Side-chain changes in a minibinder against quinol monooxygenase YgiN

The starting design is an 83-residue, three-helix minibinder modelled against quinol monooxygenase YgiN from Actinomycetota. Its third helix lies along a helical stretch of the target and the strand that follows, while its first helix adds contacts alongside.

Target sequence: MTYVVQAVWTAREGEEDAVAGILRALTPLSRAEPGNLSYEAHVCADDPRRFMIFERYADEAAFAAHRDSEHFRRLVVGDCLARLASREVTAYRPLDL

Starting binder sequence: EEEYYDFYLNLYDFYTEFFDKYFDEEKAEEAKEFFRELKEMKEKGASFEEFKEKKDEFFSRHAPEFMDKEKEFFEFRDEFEKR

Computed backbone of the complex, before any changes:
Amino acid sequence: MTYVVQAVWTAREGEEDAVAGILRALTPLSRAEPGNLSYEAHVCADDPRRFMIFERYADEAAFAAHRDSEHFRRLVVGDCLARLASREVTAYRPLDL
Amino acid sequence: EEEYYDFYLNLYDFYTEFFDKYFDEEKAEEAKEFFRELKEMKEKGASFEEFKEKKDEFFSRHAPEFMDKEKEFFEFRDEFEKR
């Protein structure tokens, strides 16, 4: 069943542009993953340090594969984490409406 | 490019202490050696690409265990910077 992820990344002061650049690189690579259904990055209207990424995957295993991907390891673990003040990731399931 | 090198080299103490606290002794020594090698590469005038490849390989190798300790990473960083 579709696995929905909301990630909130808060950049450390002065790192806003670097984090946006990482998301610019990460977005097409994430969208190319076989199990990715959508990957949409946003910056908060009132706080240029706060980013929200809305992600959808075919299932939970597809999200696990995203976290194991070469681009996640390189861009998130190897670059972005050190530029963030916080990173909060929450998973959801679609409501049956 | 110079700012990218300095960013990681300025994190030497933080990363080596983080690895020392949350990873086993072998990985803690690996982290110390990695940052020492990065410093040497900058001093020898290694290209930005060589530096990036070395850094990417190190963090990619440790990424699964690193992500298992993500909460500890942010908590430790916050405490480290209050010193």

On helix 3, binder residues from D56 to P64 meet target R73, R74, V77 and G78. Binder F66, M67, F73 and F74 cover a hydrophobic run of target F72, V77, L81 and L84, and binder E70 and E81 form salt bridges with target R87 and R12, respectively. From helix 1, F7 rests on target A82 and R83, and Y8 hydrogen-bonds to target G78 and D79.

All structures and effects here come from comparing computed interfaces, and none is measured. Each step changes the best design so far, called the reference, and is judged against it.

Step 1. F34L with M67L is favored by the calculation, and both changes enter the reference. On helix 3, leucine 67 sits against target F72 and V77 as methionine did, although binder F74 loses contact with target L81. The less flexible leucine may fill this hydrophobic site at a lower cost in ordering. Position 34, on helix 2, has no lasting target contact, but its contribution cannot be separated.

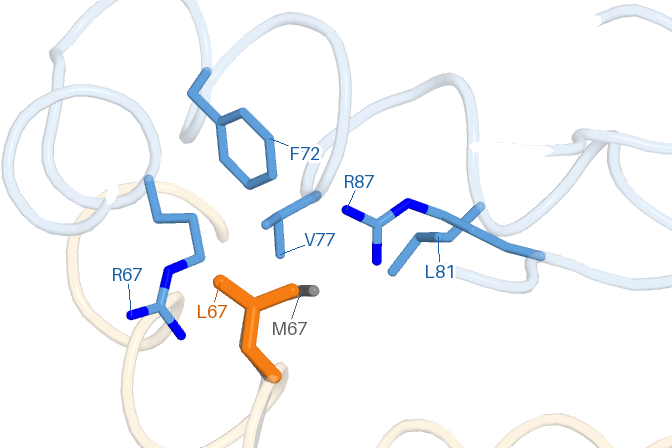
M67L beside target F72, V77 and L81, with the old side chain gray, the new one orange and target residues blue. Here and below, any dashes link polar atoms that lie close in one sampled model; the description keeps to bonds found in a majority of the models.

Step 2. F66V with F74D is expected to reduce affinity greatly. Valine 66 still reaches target V77 but no longer L81. Binder F74 lay across target L84, A85, S86 and R87, whereas aspartate makes only a salt bridge with R87. Binder E70 also gains a bridge to target R67, yet the added ion pairs apparently cannot replace the nonpolar surface of two rings.

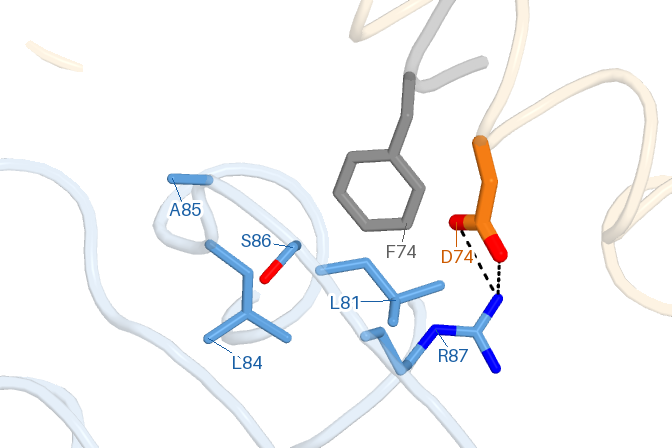
F74D with target L84, A85, S86 and R87.

Step 3. The calculation disfavors F7I with D56W. Isoleucine 7 gives up the ring's packing on target A82 and R83 and only grazes target E15. Tryptophan 56 extends contact from target R74 to L75 and G78, but binder Y8 loses its hydrogen bond to target D79. The losses on helix 1 may outweigh the broader contact on helix 3.

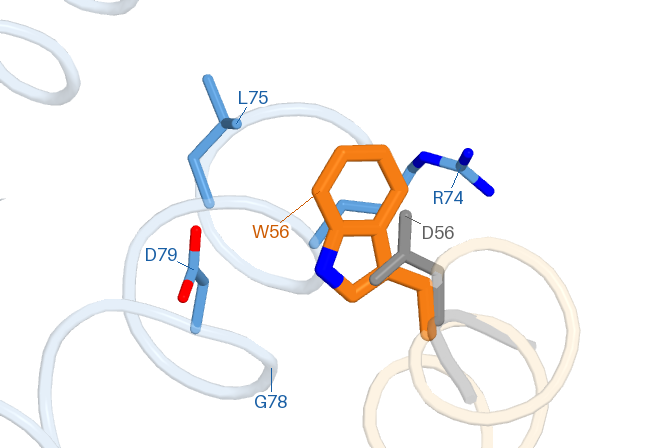
D56W near target R74, L75, G78 and D79.

Step 4. L67P with E81R is strongly disfavored by the calculation. The variant cannot be placed reliably, so only the former contacts offer clues. Binder L67 covered target F72 and V77, and proline there probably distorts helix 3. Arginine 81 would put a positive charge beside target R12, where glutamate formed a salt bridge.

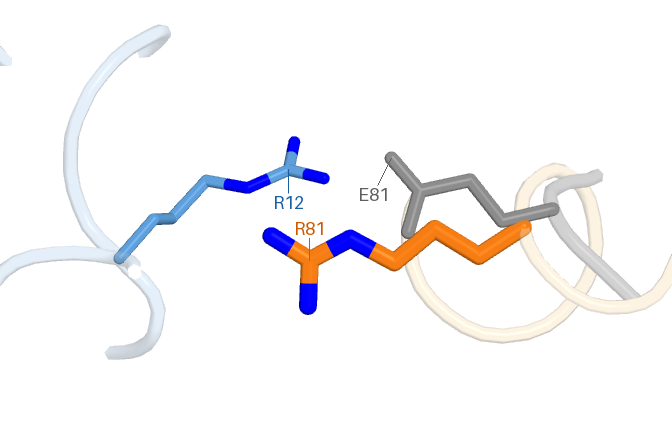
E81R and target R12, with the variant laid onto the reference pose.

Step 5. A large drop in affinity is expected from E70D with F73I. Aspartate 70 keeps the salt bridge to target R87 but loses the longer glutamate's packing against it. Isoleucine 73 makes no persistent contact where phenylalanine covered target L81 and A82, and binder F66 also leaves L81. Both replacements seem too short for these surfaces.

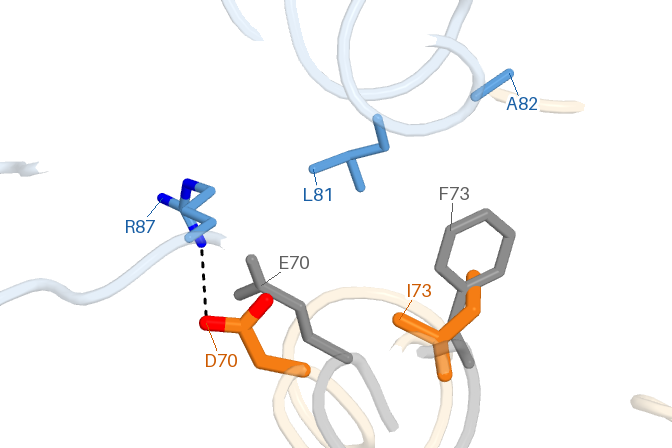
E70D and F73I with target L81, A82 and R87.

Step 6. Y15F with L67I is expected to reduce affinity. On helix 1, either ring at position 15 only brushes target A82. At position 67, leucine's packing on target F72 and V77 gives way to faint contacts with target V77, L81 and R87. The altered branching may fit less well in this variant, though the two changes are not tested separately.

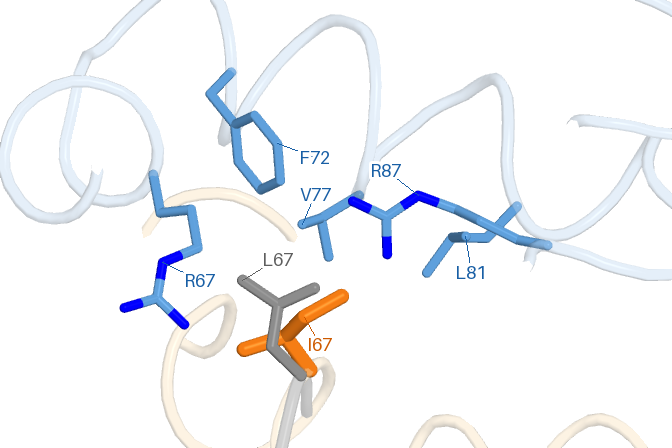
L67I among target F72, V77, L81 and R87.

Step 7. The calculation strongly disfavors Y8W with F73Y, and no dependable arrangement of the complex emerges. Binder Y8 both touched and hydrogen-bonded to target D79, while binder F73 lay on target L81 and A82. Tryptophan removes the hydroxyl from a polar site and tyrosine adds one at a nonpolar site, so either could be responsible.

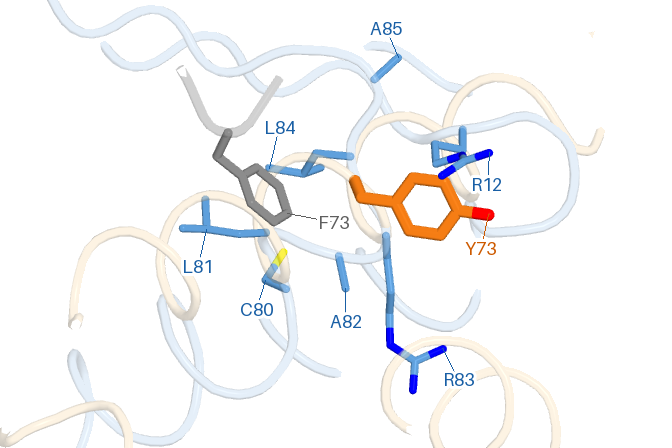
F73Y near target L81, A82 and L84, with the variant laid onto the reference pose.

Step 8. Together, L67I, E70Y and F74Y are expected to reduce affinity sharply. Here isoleucine 67 does pack against target F72, V77 and L81. Tyrosine 70 leans on target R87 but cannot form the salt bridge. Tyrosine 74 hydrogen-bonds to the backbone of target L81 and contacts L81 and L84, leaving the strand at A85 to R87. Losing both holds on that strand is a plausible cause.

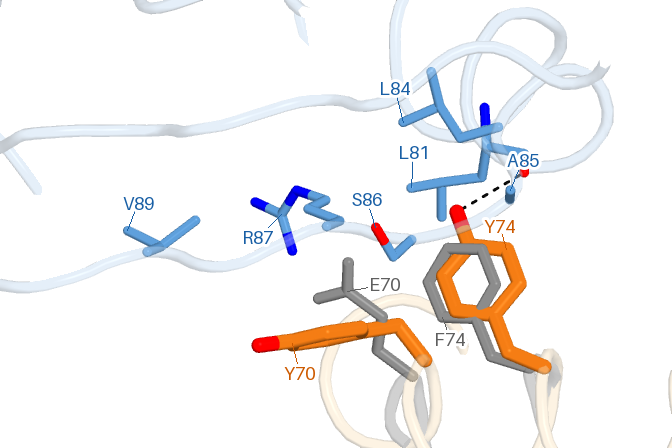
F74Y and E70Y with target L81, L84, A85, S86 and R87.

Step 9. Y15R with A63K is heavily disfavored by the calculation, which yields no trustworthy placement. Binder Y15 was only marginally in touch with target A82, but binder A63 sat directly against target R73 and V77. A long, positive lysine could crowd that spot and repel the arginine, although harm from the change at 15 is not excluded.

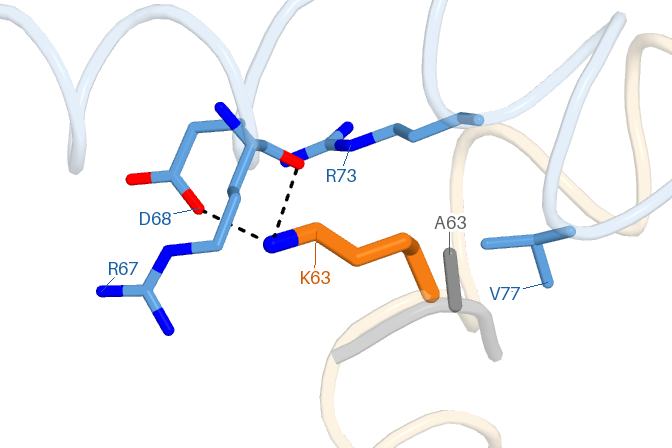
A63K beside target R67, D68, R73 and V77.

Step 10. With Y8V and L67V, affinity is expected to fall steeply. Valine 8 has no settled target contact, forfeiting tyrosine's hydrogen bond and packing with target D79. Valine 67 merely skims target R67 and F72, where leucine rested on F72 and V77. Both valines probably lack the necessary reach.

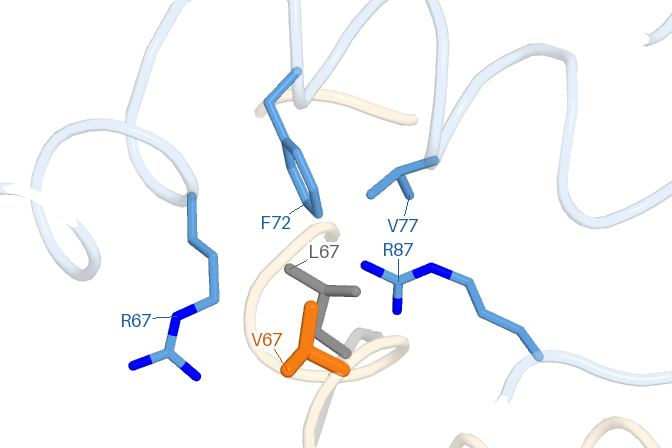
L67V with target R67, F72, V77 and R87.

Step 11. The combination of Y4F, E70D and F74A is strongly disfavored by the calculation. Position 4 stays at the fringe, near target R83. Aspartate 70 again bridges to target R87 without packing against it, and alanine 74 retains almost none of the ring's contact with target L84 to R87. A new salt bridge from binder D78 to target R12 appears insufficient to compensate.

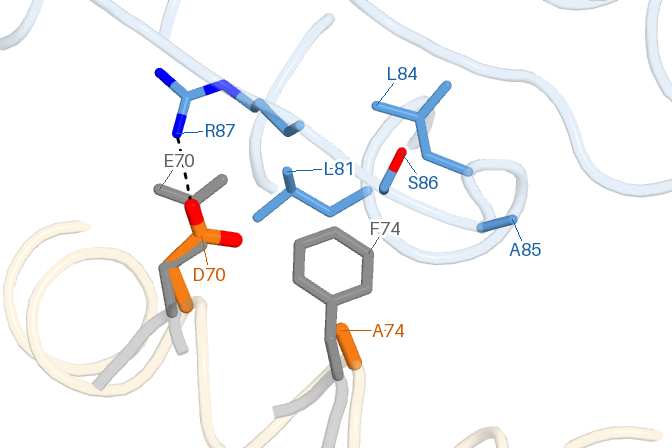
F74A and E70D beside target L84, A85, S86 and R87.

Step 12. F59V with P64Y is expected to reduce affinity greatly. Valine 59 keeps contact with target G78 and adds target V77, while tyrosine 64 loses proline's packing on target R73. That loss may matter, and a flat ring at 59 may cover the backbone exposed at a glycine better than valine can.

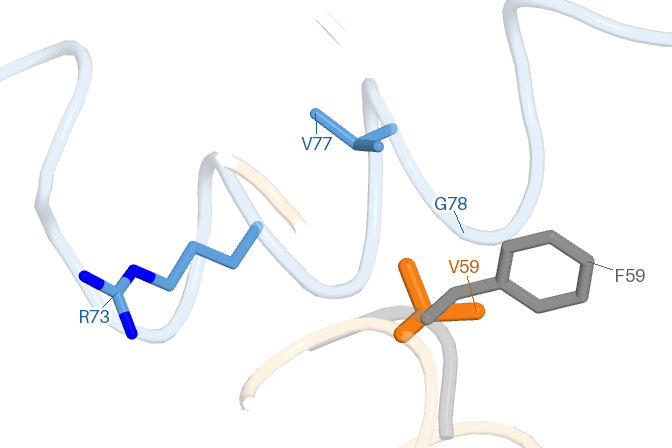
F59V near target R73, V77 and G78.

Step 13. K32R with S60V is expected to enhance affinity, and this variant becomes the reference. Valine 60 preserves the backbone hydrogen bond to target R73 and adds packing on target R73 and R74, plausibly along their nonpolar stems. Position 32, on helix 2, engages the target in neither form, so the valine is the likelier but unproven source of the gain.

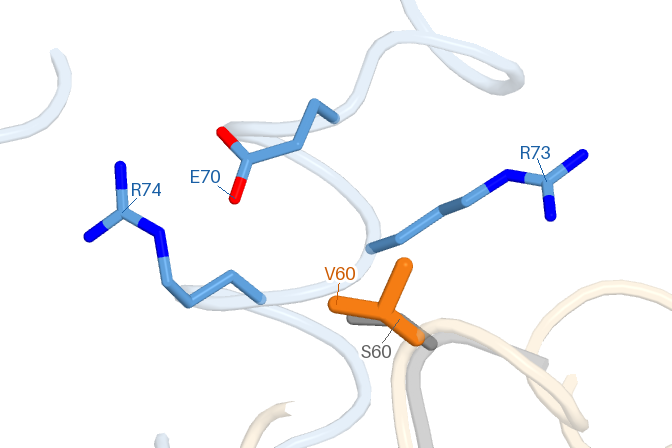
S60V with target E70, R73 and R74.

Step 14. K44E with E81D leaves predicted affinity essentially unchanged, and the reference is kept. Position 44, on helix 2, stays out of the interface, and aspartate 81 pairs with target R12 as glutamate did. Added contacts of binder L67 with target V77 and binder F74 with target L81 bring no net benefit.

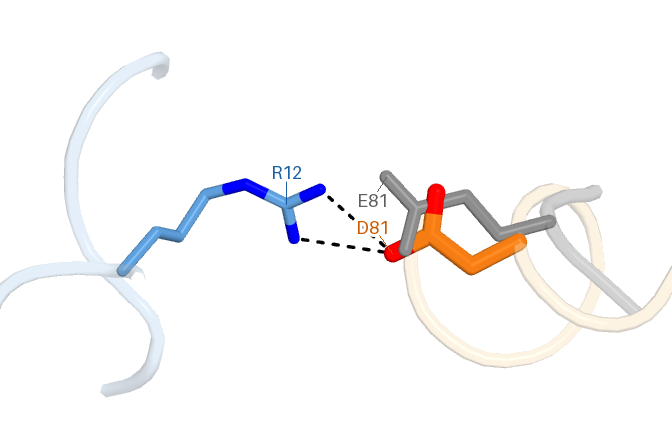
E81D beside target R12.

Step 15. R61Q with F74V is disfavored by the calculation. Either residue at 61 makes only glancing contact with target R73. Valine 74 just reaches target A85, whereas phenylalanine spanned L84 to R87, and binder L67 also loses target F72. Hydrophobic character alone seems inadequate at 74 without the ring's breadth.

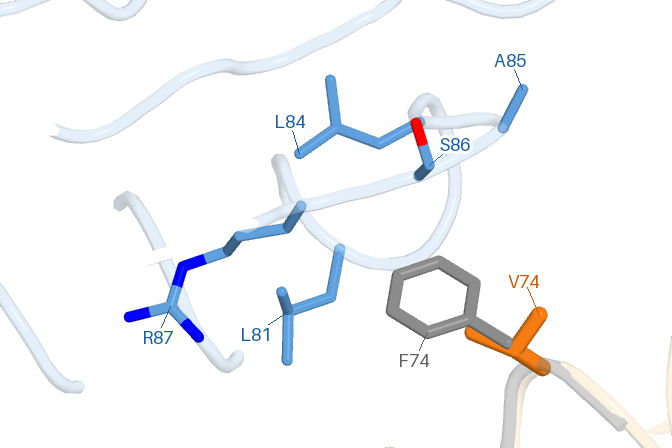
F74V with target L84, A85, S86 and R87.

Step 16. The calculation favors Y5I, K27S and E81D together, and all three are carried forward. Positions 5 and 27, on helices 1 and 2, make no sustained target contact, and aspartate 81 keeps the bridge to target R12. Binder L67 and F74 gain the same contacts as in step 14, which also included E81D and was neutral. The contacts therefore do not explain this improvement.

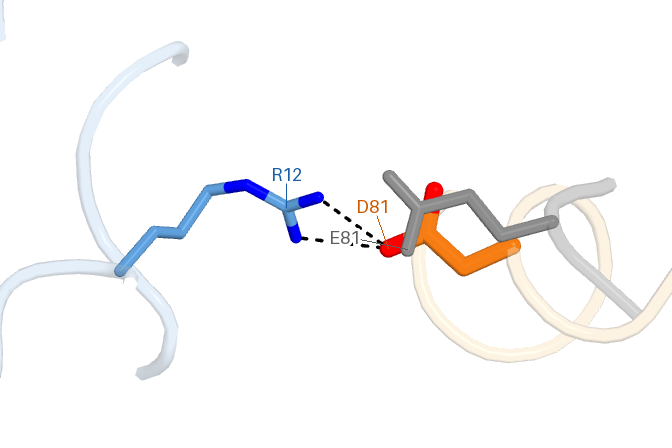
E81D and target R12.

Step 17. V60Q with R77V is expected to reduce affinity sharply. Glutamine 60 retains valine's contacts with target R73 and R74. Binder R77 lay against target R12, despite their like charges, and hydrogen-bonded to the backbone of target A82. Valine loses that bond and scarcely reaches target R12 and L84, which points to position 77 as the more probable cause.

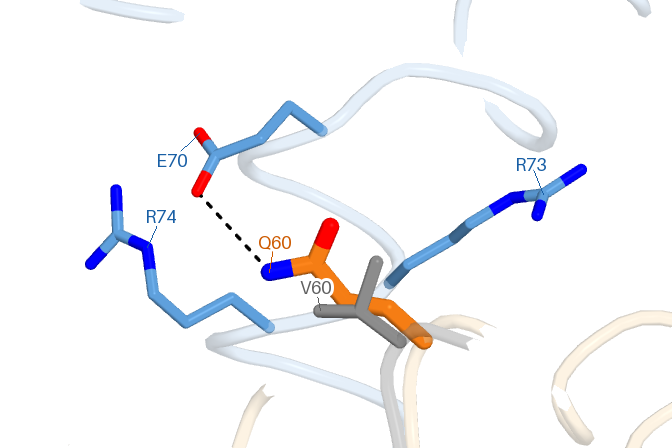
V60Q near target E70, R73 and R74.

Step 18. P64D, R77L and D78E are jointly disfavored by the calculation. Aspartate 64 trades packing on target R73 for a salt bridge, but approaches the negative target D68. Leucine 77 contacts target R12 and A82 without arginine's hydrogen bond, and position 78 has no regular contact either way. Binder Y8 and F66 also lose packing on target D79 and L81, respectively, so several costs may add up.

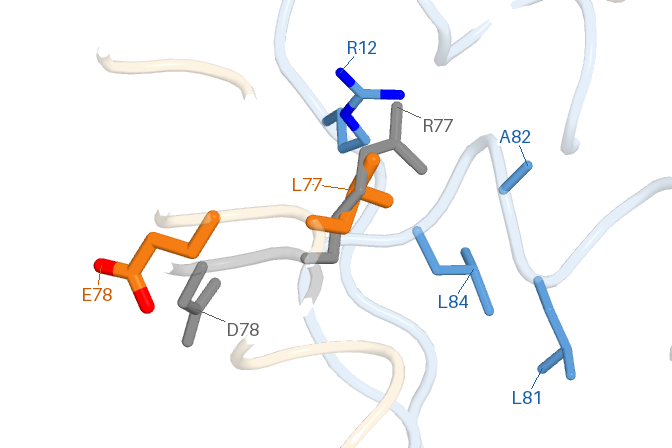
R77L and D78E with target R12, L81, A82 and L84.

The best design overall is the reference from step 16, carrying Y5I, K27S, K32R, F34L, S60V, M67L and E81D. The calculation strongly favors it over the start and models its interface with confidence.

Final binder sequence: EEEYIDFYLNLYDFYTEFFDKYFDEESAEEARELFRELKEMKEKGASFEEFKEKKDEFFVRHAPEFLDKEKEFFEFRDEFDKR

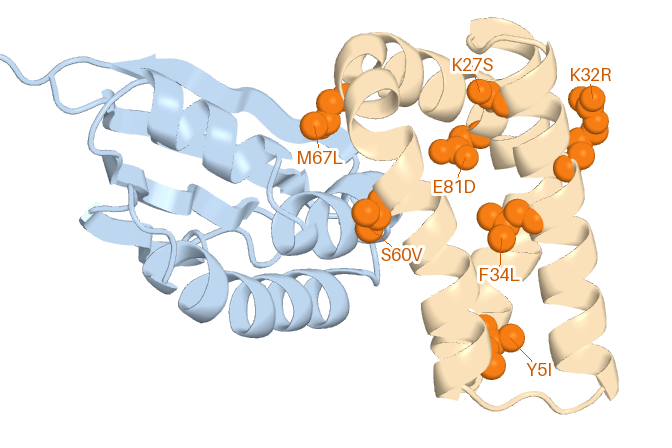
The final complex, with the target pale blue, the binder pale orange and side chains that differ from the start as orange spheres.

Because changes came in groups, the preferences at single positions are inferences. The predictions favor a hydrophobic face on binder helix 3, with phenylalanine at 59, 66, 73 and 74 and leucine at 67, covering target F72, V77, G78, L81, A82 and L84 to R87. Beside target R73, they favor compact nonpolar residues, namely binder V60, A63 and P64. Helix 1 contributes the rings of F7 and Y8, the latter with a hydroxyl for target D79.

Around this face, the predictions favor glutamate at binder position 70 for target R87, either acidic residue at 81 for target R12, and arginine at 77 to reach the target backbone. They argue against shrinking the interface rings, adding hydroxyls at 73 or 74, trading packing for salt bridges, placing a bulky positive residue at 63, and putting proline or a β-branched residue at 67.